Engineer: The target is a GST C-terminal domain-containing protein from Oscillatoriales.

Target sequence: MISFYQRLQKIKEKPGLYIGYPSVSDLFIFLCGYRRACQDMGLTLSDEELQFHEFQPWLQKRFRLSTSASWAKIILLYSSDENHAFQMFFELLEEFLKSRSQIDKIGEKLEEKQIVQTSFS

Starting nanobody, numbered sequentially along the chain: QVQLQESGGGLVQAGGSLRLSCAGSGRTSYLSEMAWFRQAPGKEREFVSSINLASLTTVYRDSVKGRFTIARDNAANAVYLQMNSLKPEDTAVYYCAAKGFSPTYHYWGQGTQVTVSS

Predicted complex (target, then binder):
């Protein structure tokens, strides 16, 4: 069974196989459908999926947005088309993953915030 | 979140062999490609070899082709570089690097010294 991030790598490499076209909007809908199917089957979220749920608020902070738009719509807004936004998602995902590692290792920020799994929405 | 650690460097006579290893720790599941670069004193860092972690497709700089082999060790969660027929011009600090989701090598090891004496 491959991990959530390994699945994203497979989609990135062969988007036609999984979502038909390299489209950030189609990727978002695919991931929403995948999550709903897992929830309906009673499957628990993996550590990677729990981490990825933090991508939405991280992206809103990065772009200083207070909108309720999904990360897919936010990325599309700053991109020339769906294909460019699809590529930008993976660039932003890389940035996000690097920032999570840095936050986890900065004790002063953790001490200052005292944040311990405050939200999953 | 990915950390890379090289090992296996050292001093070897020309014509000899060394095997470099690169172990990844942390969340390595999203890595797409690993590579070796090297940097000799006073020179720019240069590409040596790469391996795609899904397809196992390999690429080599021309000057090492036939002498060096990159491979993934699935059991050890590591990538290694087997270096045979070493020459003094192979002397450098060797760096392990990795790509995640971005096409840029964002993850780098600290480097391991390889010295080939004539």
């Amino acid at each position: 069974m491959i991990s959530f991030y390994q699945r994203l790598q497979k989609i990135k490499e062969k988007p036609g196989l999984y979502i038909g076209y390299p489209s950030v909007s189609d990727l978002f809908i695919f991931l929403c459908g995948y999550r709903r199917a897992c929830q309906d089957m009673g499957l628990t979220l993996s550590d990677e999926e729990l981490q990825f749920h933090e991508f939405q608020p991280w992206l809103q902070k990065r772009f200083r947005l207070s909108t309720s738009a999904s990360w897919a719509k936010i990325i599309l807004l700053y991109s020339s088309d769906e294909n460019h936004a699809f590529q930008m998602f993976f660039e932003l995902l890389e940035e996000f993953l690097k920032s999570r590692s840095q936050i986890d290792k900065i004790g002063e920020k953790l001490e200052e915030k005292q944040i311990v799994q405050t939200s999953f929405s | 979140q990915v950390q890379l650690q090289e090992s296996g460097g050292g001093l070897v006579q020309a014509g000899g062999s060394l095997r470099l290893s690169c172990a990844g720790s942390g969340r390595t599941s999203y890595l797409s490609e690993m590579a070796w670069f090297r940097q000799a004193p006073g020179k720019e860092r240069e590409f040596v070899s790469s391996i795609n972690l899904a397809s196992l497709t390999t690429v080599y700089r021309d000057s090492v082709k036939g002498r060096f082999t990159i491979a993934r060790d699935n059991a050890a969660n590591a990538v290694y570089l087997q270096m045979n027929s070493l020459k003094p011009e192979d002397t450098a600090v060797y760096y392990c690097a990795a790509k995640g989701f971005s096409p840029t090598y964002h993850y780098w090891g600290q480097g391991t010294q390889v010295t080939v004496s004539s």

Analyst: All structures and outcomes here come from a prediction model, with no binding measurements behind them.

Engineer: In the binder's CDR1, Arg27 lies against target Tyr5 and Glu48 and hydrogen-bonds to Gln51. What does R27L do?

Analyst: Predicted affinity rises. Leucine keeps only the contact with target Tyr5, and binder Ser29 stops packing against target Gln6. A compact hydrophobic group may suit the Tyr5 ring better than a long, charged one. This mutant becomes the template, the design on which further substitutions are made.

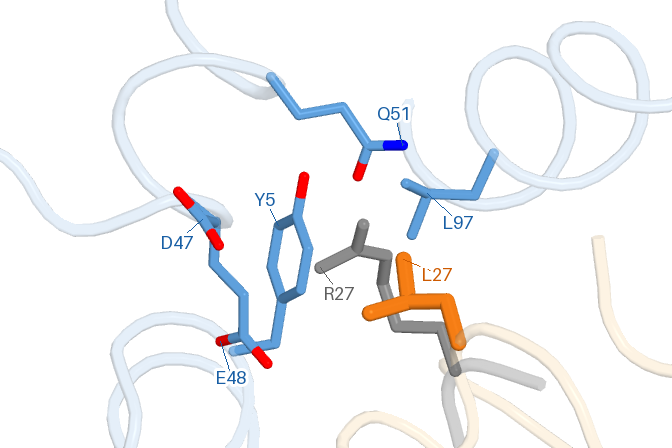
R27L near target Tyr5, Glu48 and Gln51, with the old side chain gray, the new one orange and target residues blue. These views use one predicted model apiece and draw its polar contacts as dashes; the text counts only contacts that most of the models share.

Engineer: Binder Ser29 hydrogen-bonds to target Glu48. How does S29L fare?

Analyst: It is computed to be strongly unfavorable, and the binder has no reliable placement. Leucine lacks the hydroxyl for that bond and may be too bulky here.

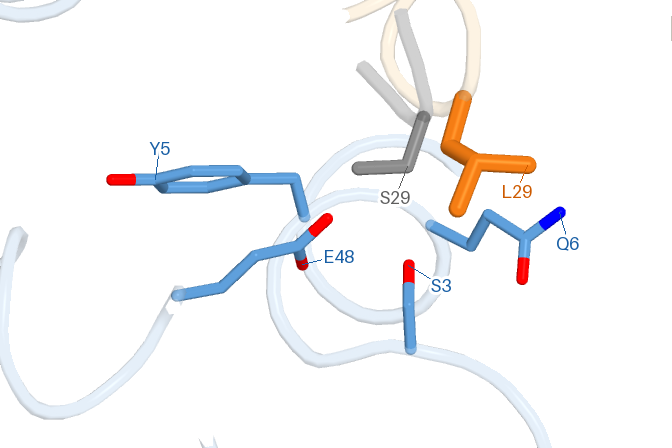
S29L beside target Tyr5, Gln6 and Glu48.

Engineer: Ser32, also in CDR1, only grazes target Gln9. What about S32D?

Analyst: This mutant is expected to be a weaker binder. Its position on the target is uncertain, so repulsion from nearby target Glu13 is only a guess.

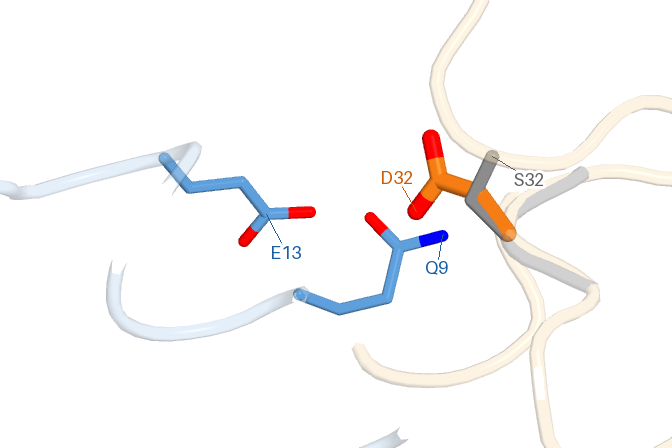
S32D overlaid on the template's pose, with target Gln9 and Glu13.

Engineer: Binder Tyr30 rests on target Tyr5 and Leu97, and its backbone hydrogen-bonds to Gln9. What happens with Y30Q?

Analyst: Predicted affinity falls sharply, and no convincing complex emerges. A polar amide is probably a poor replacement for the ring against that hydrophobic patch.

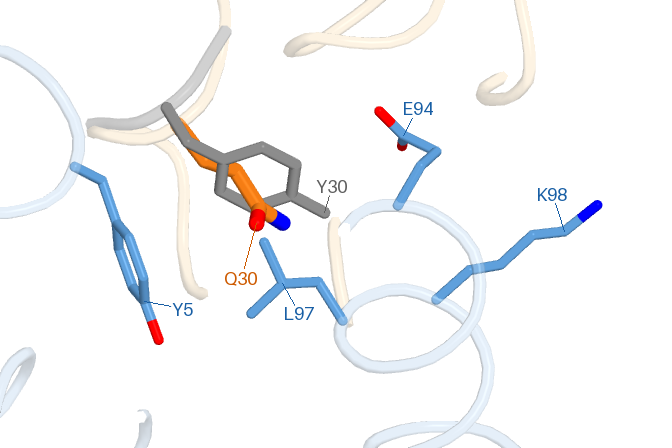
Y30Q overlaid on the template's pose, near target Tyr5 and Leu97.

Engineer: In CDR3, Gly100 makes a backbone hydrogen bond to target Gln9. What does G100S give?

Analyst: It is predicted to destabilize the complex greatly, leaving no dependable pose. There may be no room for a side chain, or the loop may need a backbone shape that favors glycine.

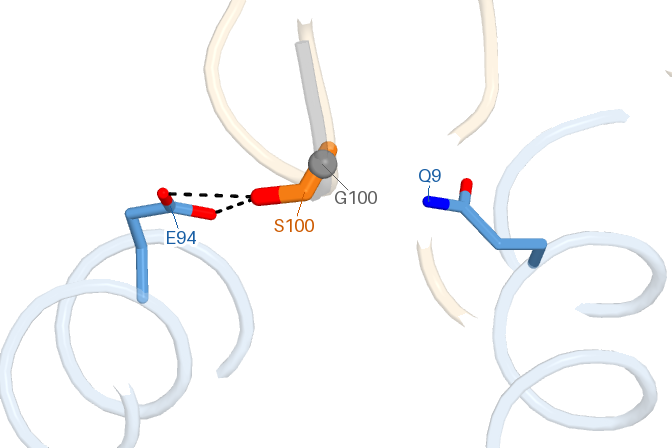
G100S with target Gln9 and Glu94.

Engineer: And G100F, at that same contact with target Gln9?

Analyst: That is computed to be highly unfavorable too, again without a clear binding mode. A small polar residue and a large aromatic one both cost heavily, suggesting that glycine itself matters.

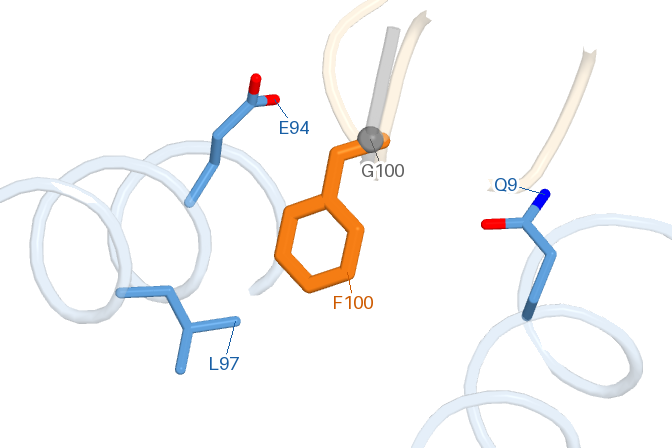
G100F with target Gln9, Glu94 and Leu97.

Engineer: Take Y30I with H106A. Binder Tyr30 touches target Tyr5, Leu97 and Gln9, while His106 in CDR3 leans on target Glu94.

Analyst: The pair is predicted to stabilize the complex, and both enter the template. Ile30 keeps the tyrosine's contacts, while Ala106 only brushes target Glu94 and Lys98. Binder Ser29 regains target Gln6, and binder Pro103 settles against target Glu91, which loses its hydrogen bond to binder Ser102. Isoleucine may fit the patch more neatly, but this mutant cannot separate the two substitutions.

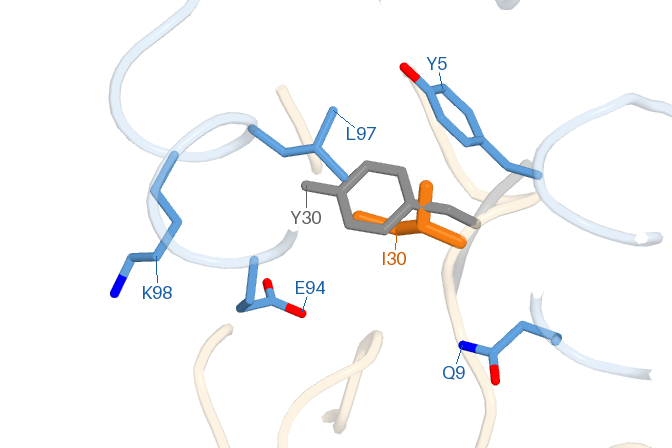
Y30I among target Tyr5, Gln9 and Leu97.

Engineer: What about F101T with Y107R in CDR3? Phe101 nestles among target Tyr5, Leu8, Gln9, Phe90, Leu93 and Leu97, with a backbone hydrogen bond to Glu94. Binder Tyr107 lies against that glutamate and hydrogen-bonds to it.

Analyst: The mutant is expected to be a much weaker binder and cannot be placed with confidence. Threonine probably leaves the hydrophobic pocket between the target's helices largely empty, although the arginine could also be responsible.

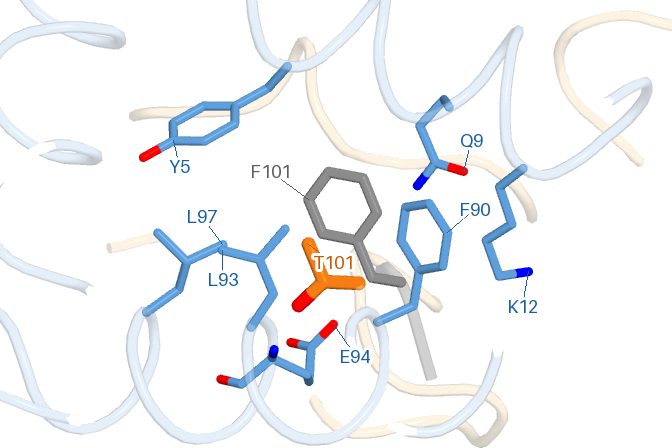
F101T overlaid on the template's pose, among target Tyr5, Phe90, Leu93 and Leu97.

Engineer: Consider I30N with N52Y. Binder Ile30 contacts target Tyr5, Leu97 and Gln9, and Asn52 in CDR2 just reaches target Glu13.

Analyst: Predicted affinity falls steeply, with no trustworthy pose. That echoes Y30Q, another amide on the hydrophobic patch, but N52Y may contribute.

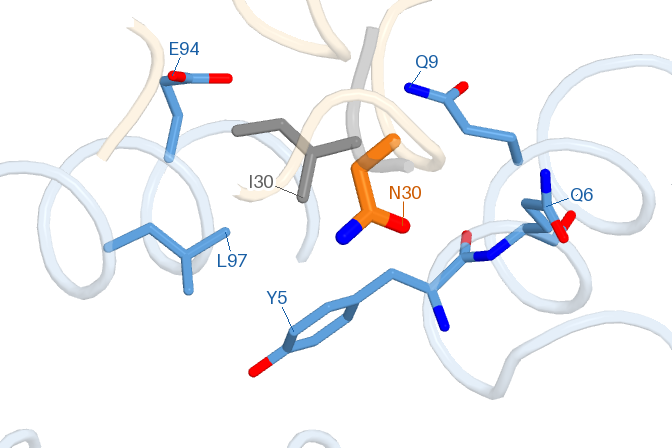
I30N overlaid on the template's pose, near target Tyr5, Gln9 and Leu97.

Engineer: Leu31 in CDR1 has only a glancing contact with target Gln9. How does L31Y do?

Analyst: It is computed to be unfavorable. Tyrosine makes the same marginal contact, and binder Pro103 loses its packing against target Glu91. The local contacts offer no clear explanation.

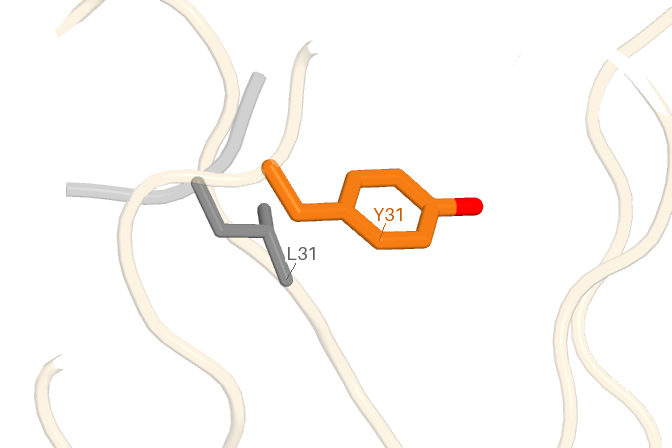
L31Y, with no target residue close enough to be drawn.

Engineer: Binder Ile30 sits on target Tyr5 and Leu97, its backbone bonded to Gln9. What does its isomer do, in I30L?

Analyst: Predicted affinity falls. Leucine keeps the backbone bond but loses both packing contacts, and binder Pro103 slips off target Glu91. Shape seems to count as well as hydrophobicity, since isoleucine branches closer to the backbone.

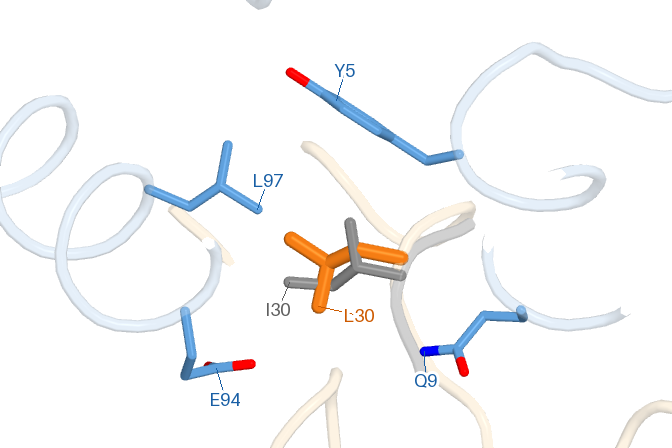
I30L with target Tyr5, Gln9 and Leu97.

Engineer: Binder Ser29 now touches target Gln6 as well as hydrogen-bonding to Glu48. And S29G?

Analyst: It is predicted to destabilize the complex severely. Glycine makes a backbone-to-backbone hydrogen bond with target Gln6, but serine's contacts disappear, as does the packing of binder Pro103 on target Glu91. Together with S29L, this suggests that the small hydroxyl side chain is important.

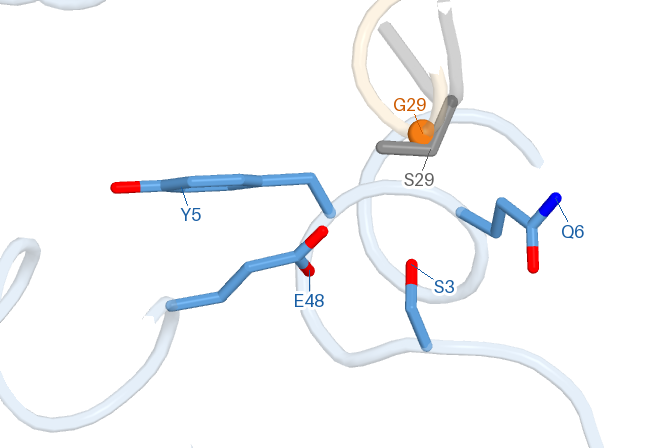
S29G beside target Gln6 and Glu48.

Engineer: In the template's CDR3, Pro103 rests against target Glu91. What comes of P103S?

Analyst: This mutant is expected to be a stronger binder and becomes the template. The Ser103 backbone hydrogen-bonds to target Glu91. Unlike proline, serine has a backbone NH and more freedom to turn, either of which may allow that bond.

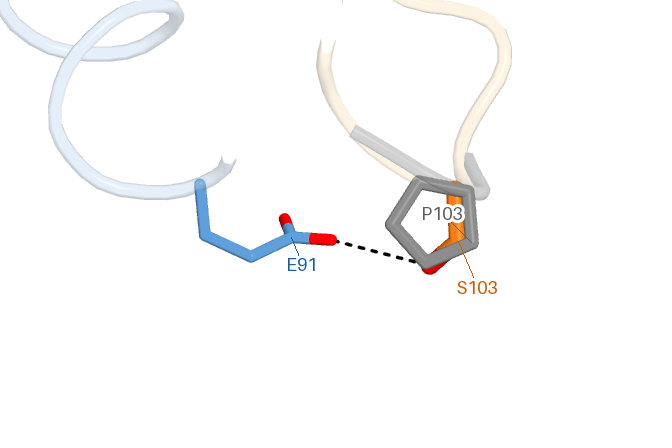
P103S next to target Glu91.

Engineer: Next door, binder Ser102 lies against target Glu94 and bonds to it through the backbone. What about S102R?

Analyst: It is computed to be very unfavorable. Arginine touches target Glu91 and Glu94, forming a salt bridge with Glu91 and a hydrogen bond to its backbone. However, the backbone bonds from binder positions 102 and 103 are lost, and the new positive charge sits near target Lys98. Those costs apparently outweigh the salt bridge.

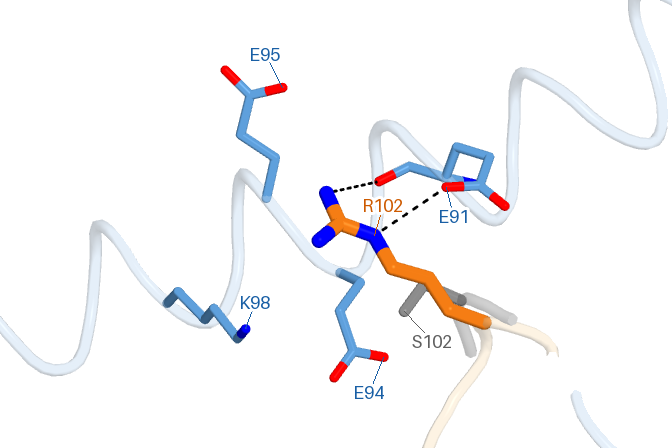
S102R among target Glu91, Glu94 and Lys98.

Engineer: I30Y restores the original residue where binder Ile30 meets target Tyr5, Leu97 and Gln9. What is the effect?

Analyst: Predicted affinity falls. Tyrosine makes the same contacts, while binder Ser102 regains a hydrogen bond to target Glu91 and binder Ser29 loses target Gln6. This isolates isoleucine as the preferred residue in this template, perhaps because the larger ring nudges CDR1 aside.

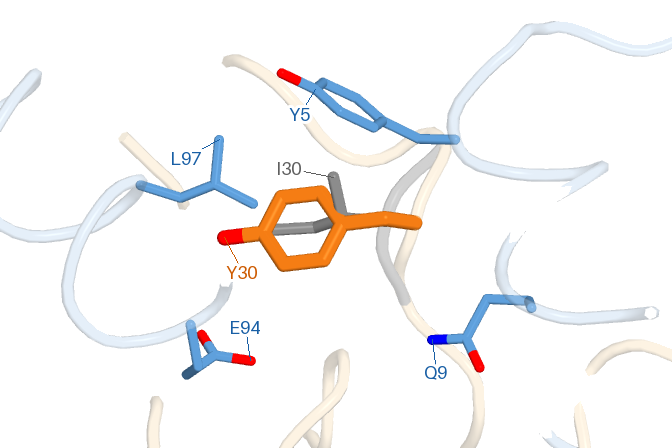
I30Y with target Tyr5, Gln9 and Leu97.

Engineer: Binder Phe101 occupies its hydrophobic pocket, now with backbone bonds to target Lys12 and Glu94. How does F101M compare?

Analyst: It is predicted to destabilize the complex. Methionine keeps both bonds and much of the packing, and leans on target Glu94, but loses Leu8 and Leu97. A slender, flexible chain probably fills the pocket less well than a ring.

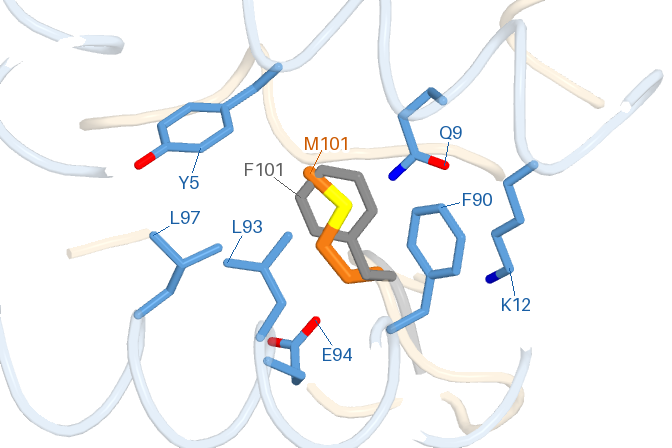
F101M among target Tyr5, Phe90, Leu93 and Leu97.

Engineer: What does S102Y do where the binder's serine contacts target Glu94?

Analyst: A far weaker binder is expected, and no reliable pose is found. Considering S102R as well, large side chains may keep this loop's backbone from lying close to the target helix.

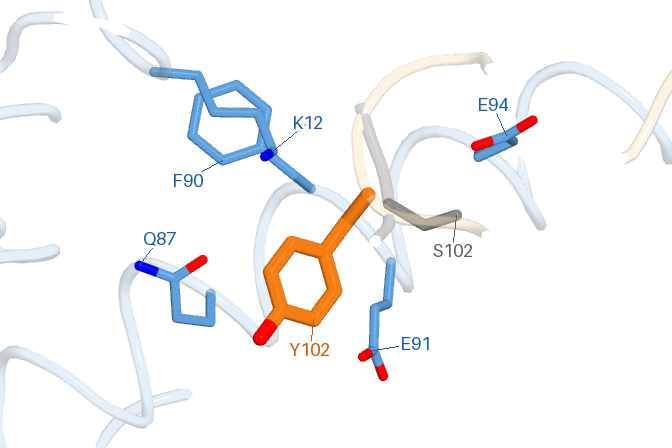
S102Y near target Phe90, Glu91 and Glu94.

Engineer: And N52K with T57K in CDR2? Asn52 skims target Glu13, while binder Thr57 has no consistent contact.

Analyst: Predicted affinity is essentially unchanged, so the template stays. Neither lysine engages the target steadily, probably because both lie outside the main interface.

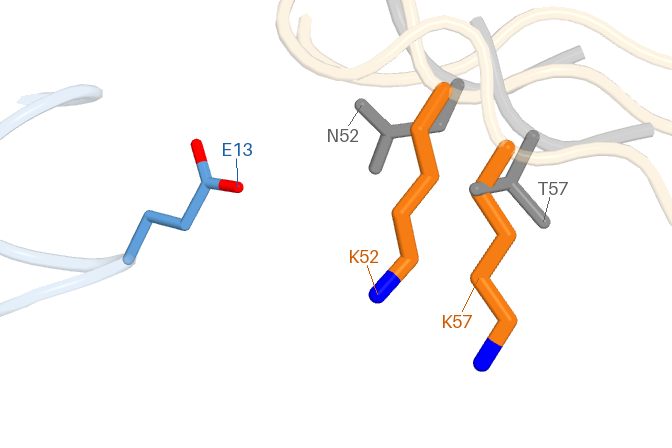
N52K and T57K with target Glu13.

Engineer: Which design is best overall?

Analyst: The one carrying R27L, Y30I, P103S and H106A. It is expected to be a much stronger binder than the start, though its interface is modelled with only moderate confidence.

Final sequence: QVQLQESGGGLVQAGGSLRLSCAGSGLTSILSEMAWFRQAPGKEREFVSSINLASLTTVYRDSVKGRFTIARDNAANAVYLQMNSLKPEDTAVYYCAAKGFSSTYAYWGQGTQVTVSS

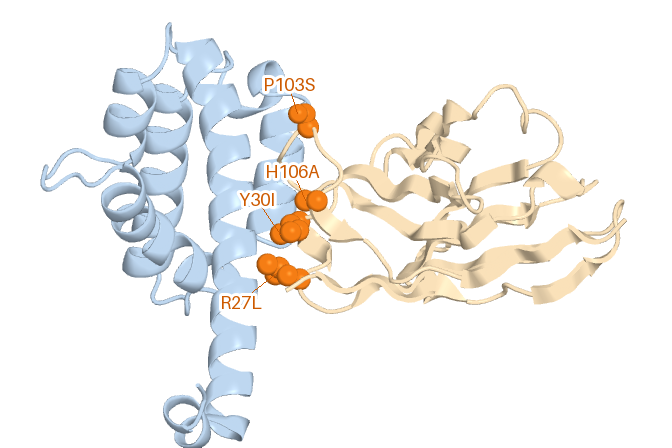
The whole final complex, with the target pale blue, the binder pale orange and side chains that differ from the start as orange spheres.

Engineer: What does this target want from a binder?

Analyst: The predictions favor a hydrophobic center built from CDR1 and CDR3, edged with hydrogen bonds. Binder Phe101 supplies a ring for the pocket between the helices, Ile30 covers target Tyr5 and Leu97, and binder Leu27 adds nonpolar contact with that tyrosine.

Around them, small residues are favored: Ser29 bonding to target Glu48, and Gly100, Ser102 and Ser103 offering their backbones to target Gln9, Glu94 and Glu91, respectively. Binder Tyr107 also bonds to target Glu94, and the Ala106 backbone to target Lys98, though neither position is varied alone.

The predictions argue against a polar amide at binder position 30, giving up the ring at 101 or the hydroxyl at 29, and adding a side chain at 100 or bulk at 102, even for a salt bridge. Extra positive charge in CDR2 brings no predicted gain.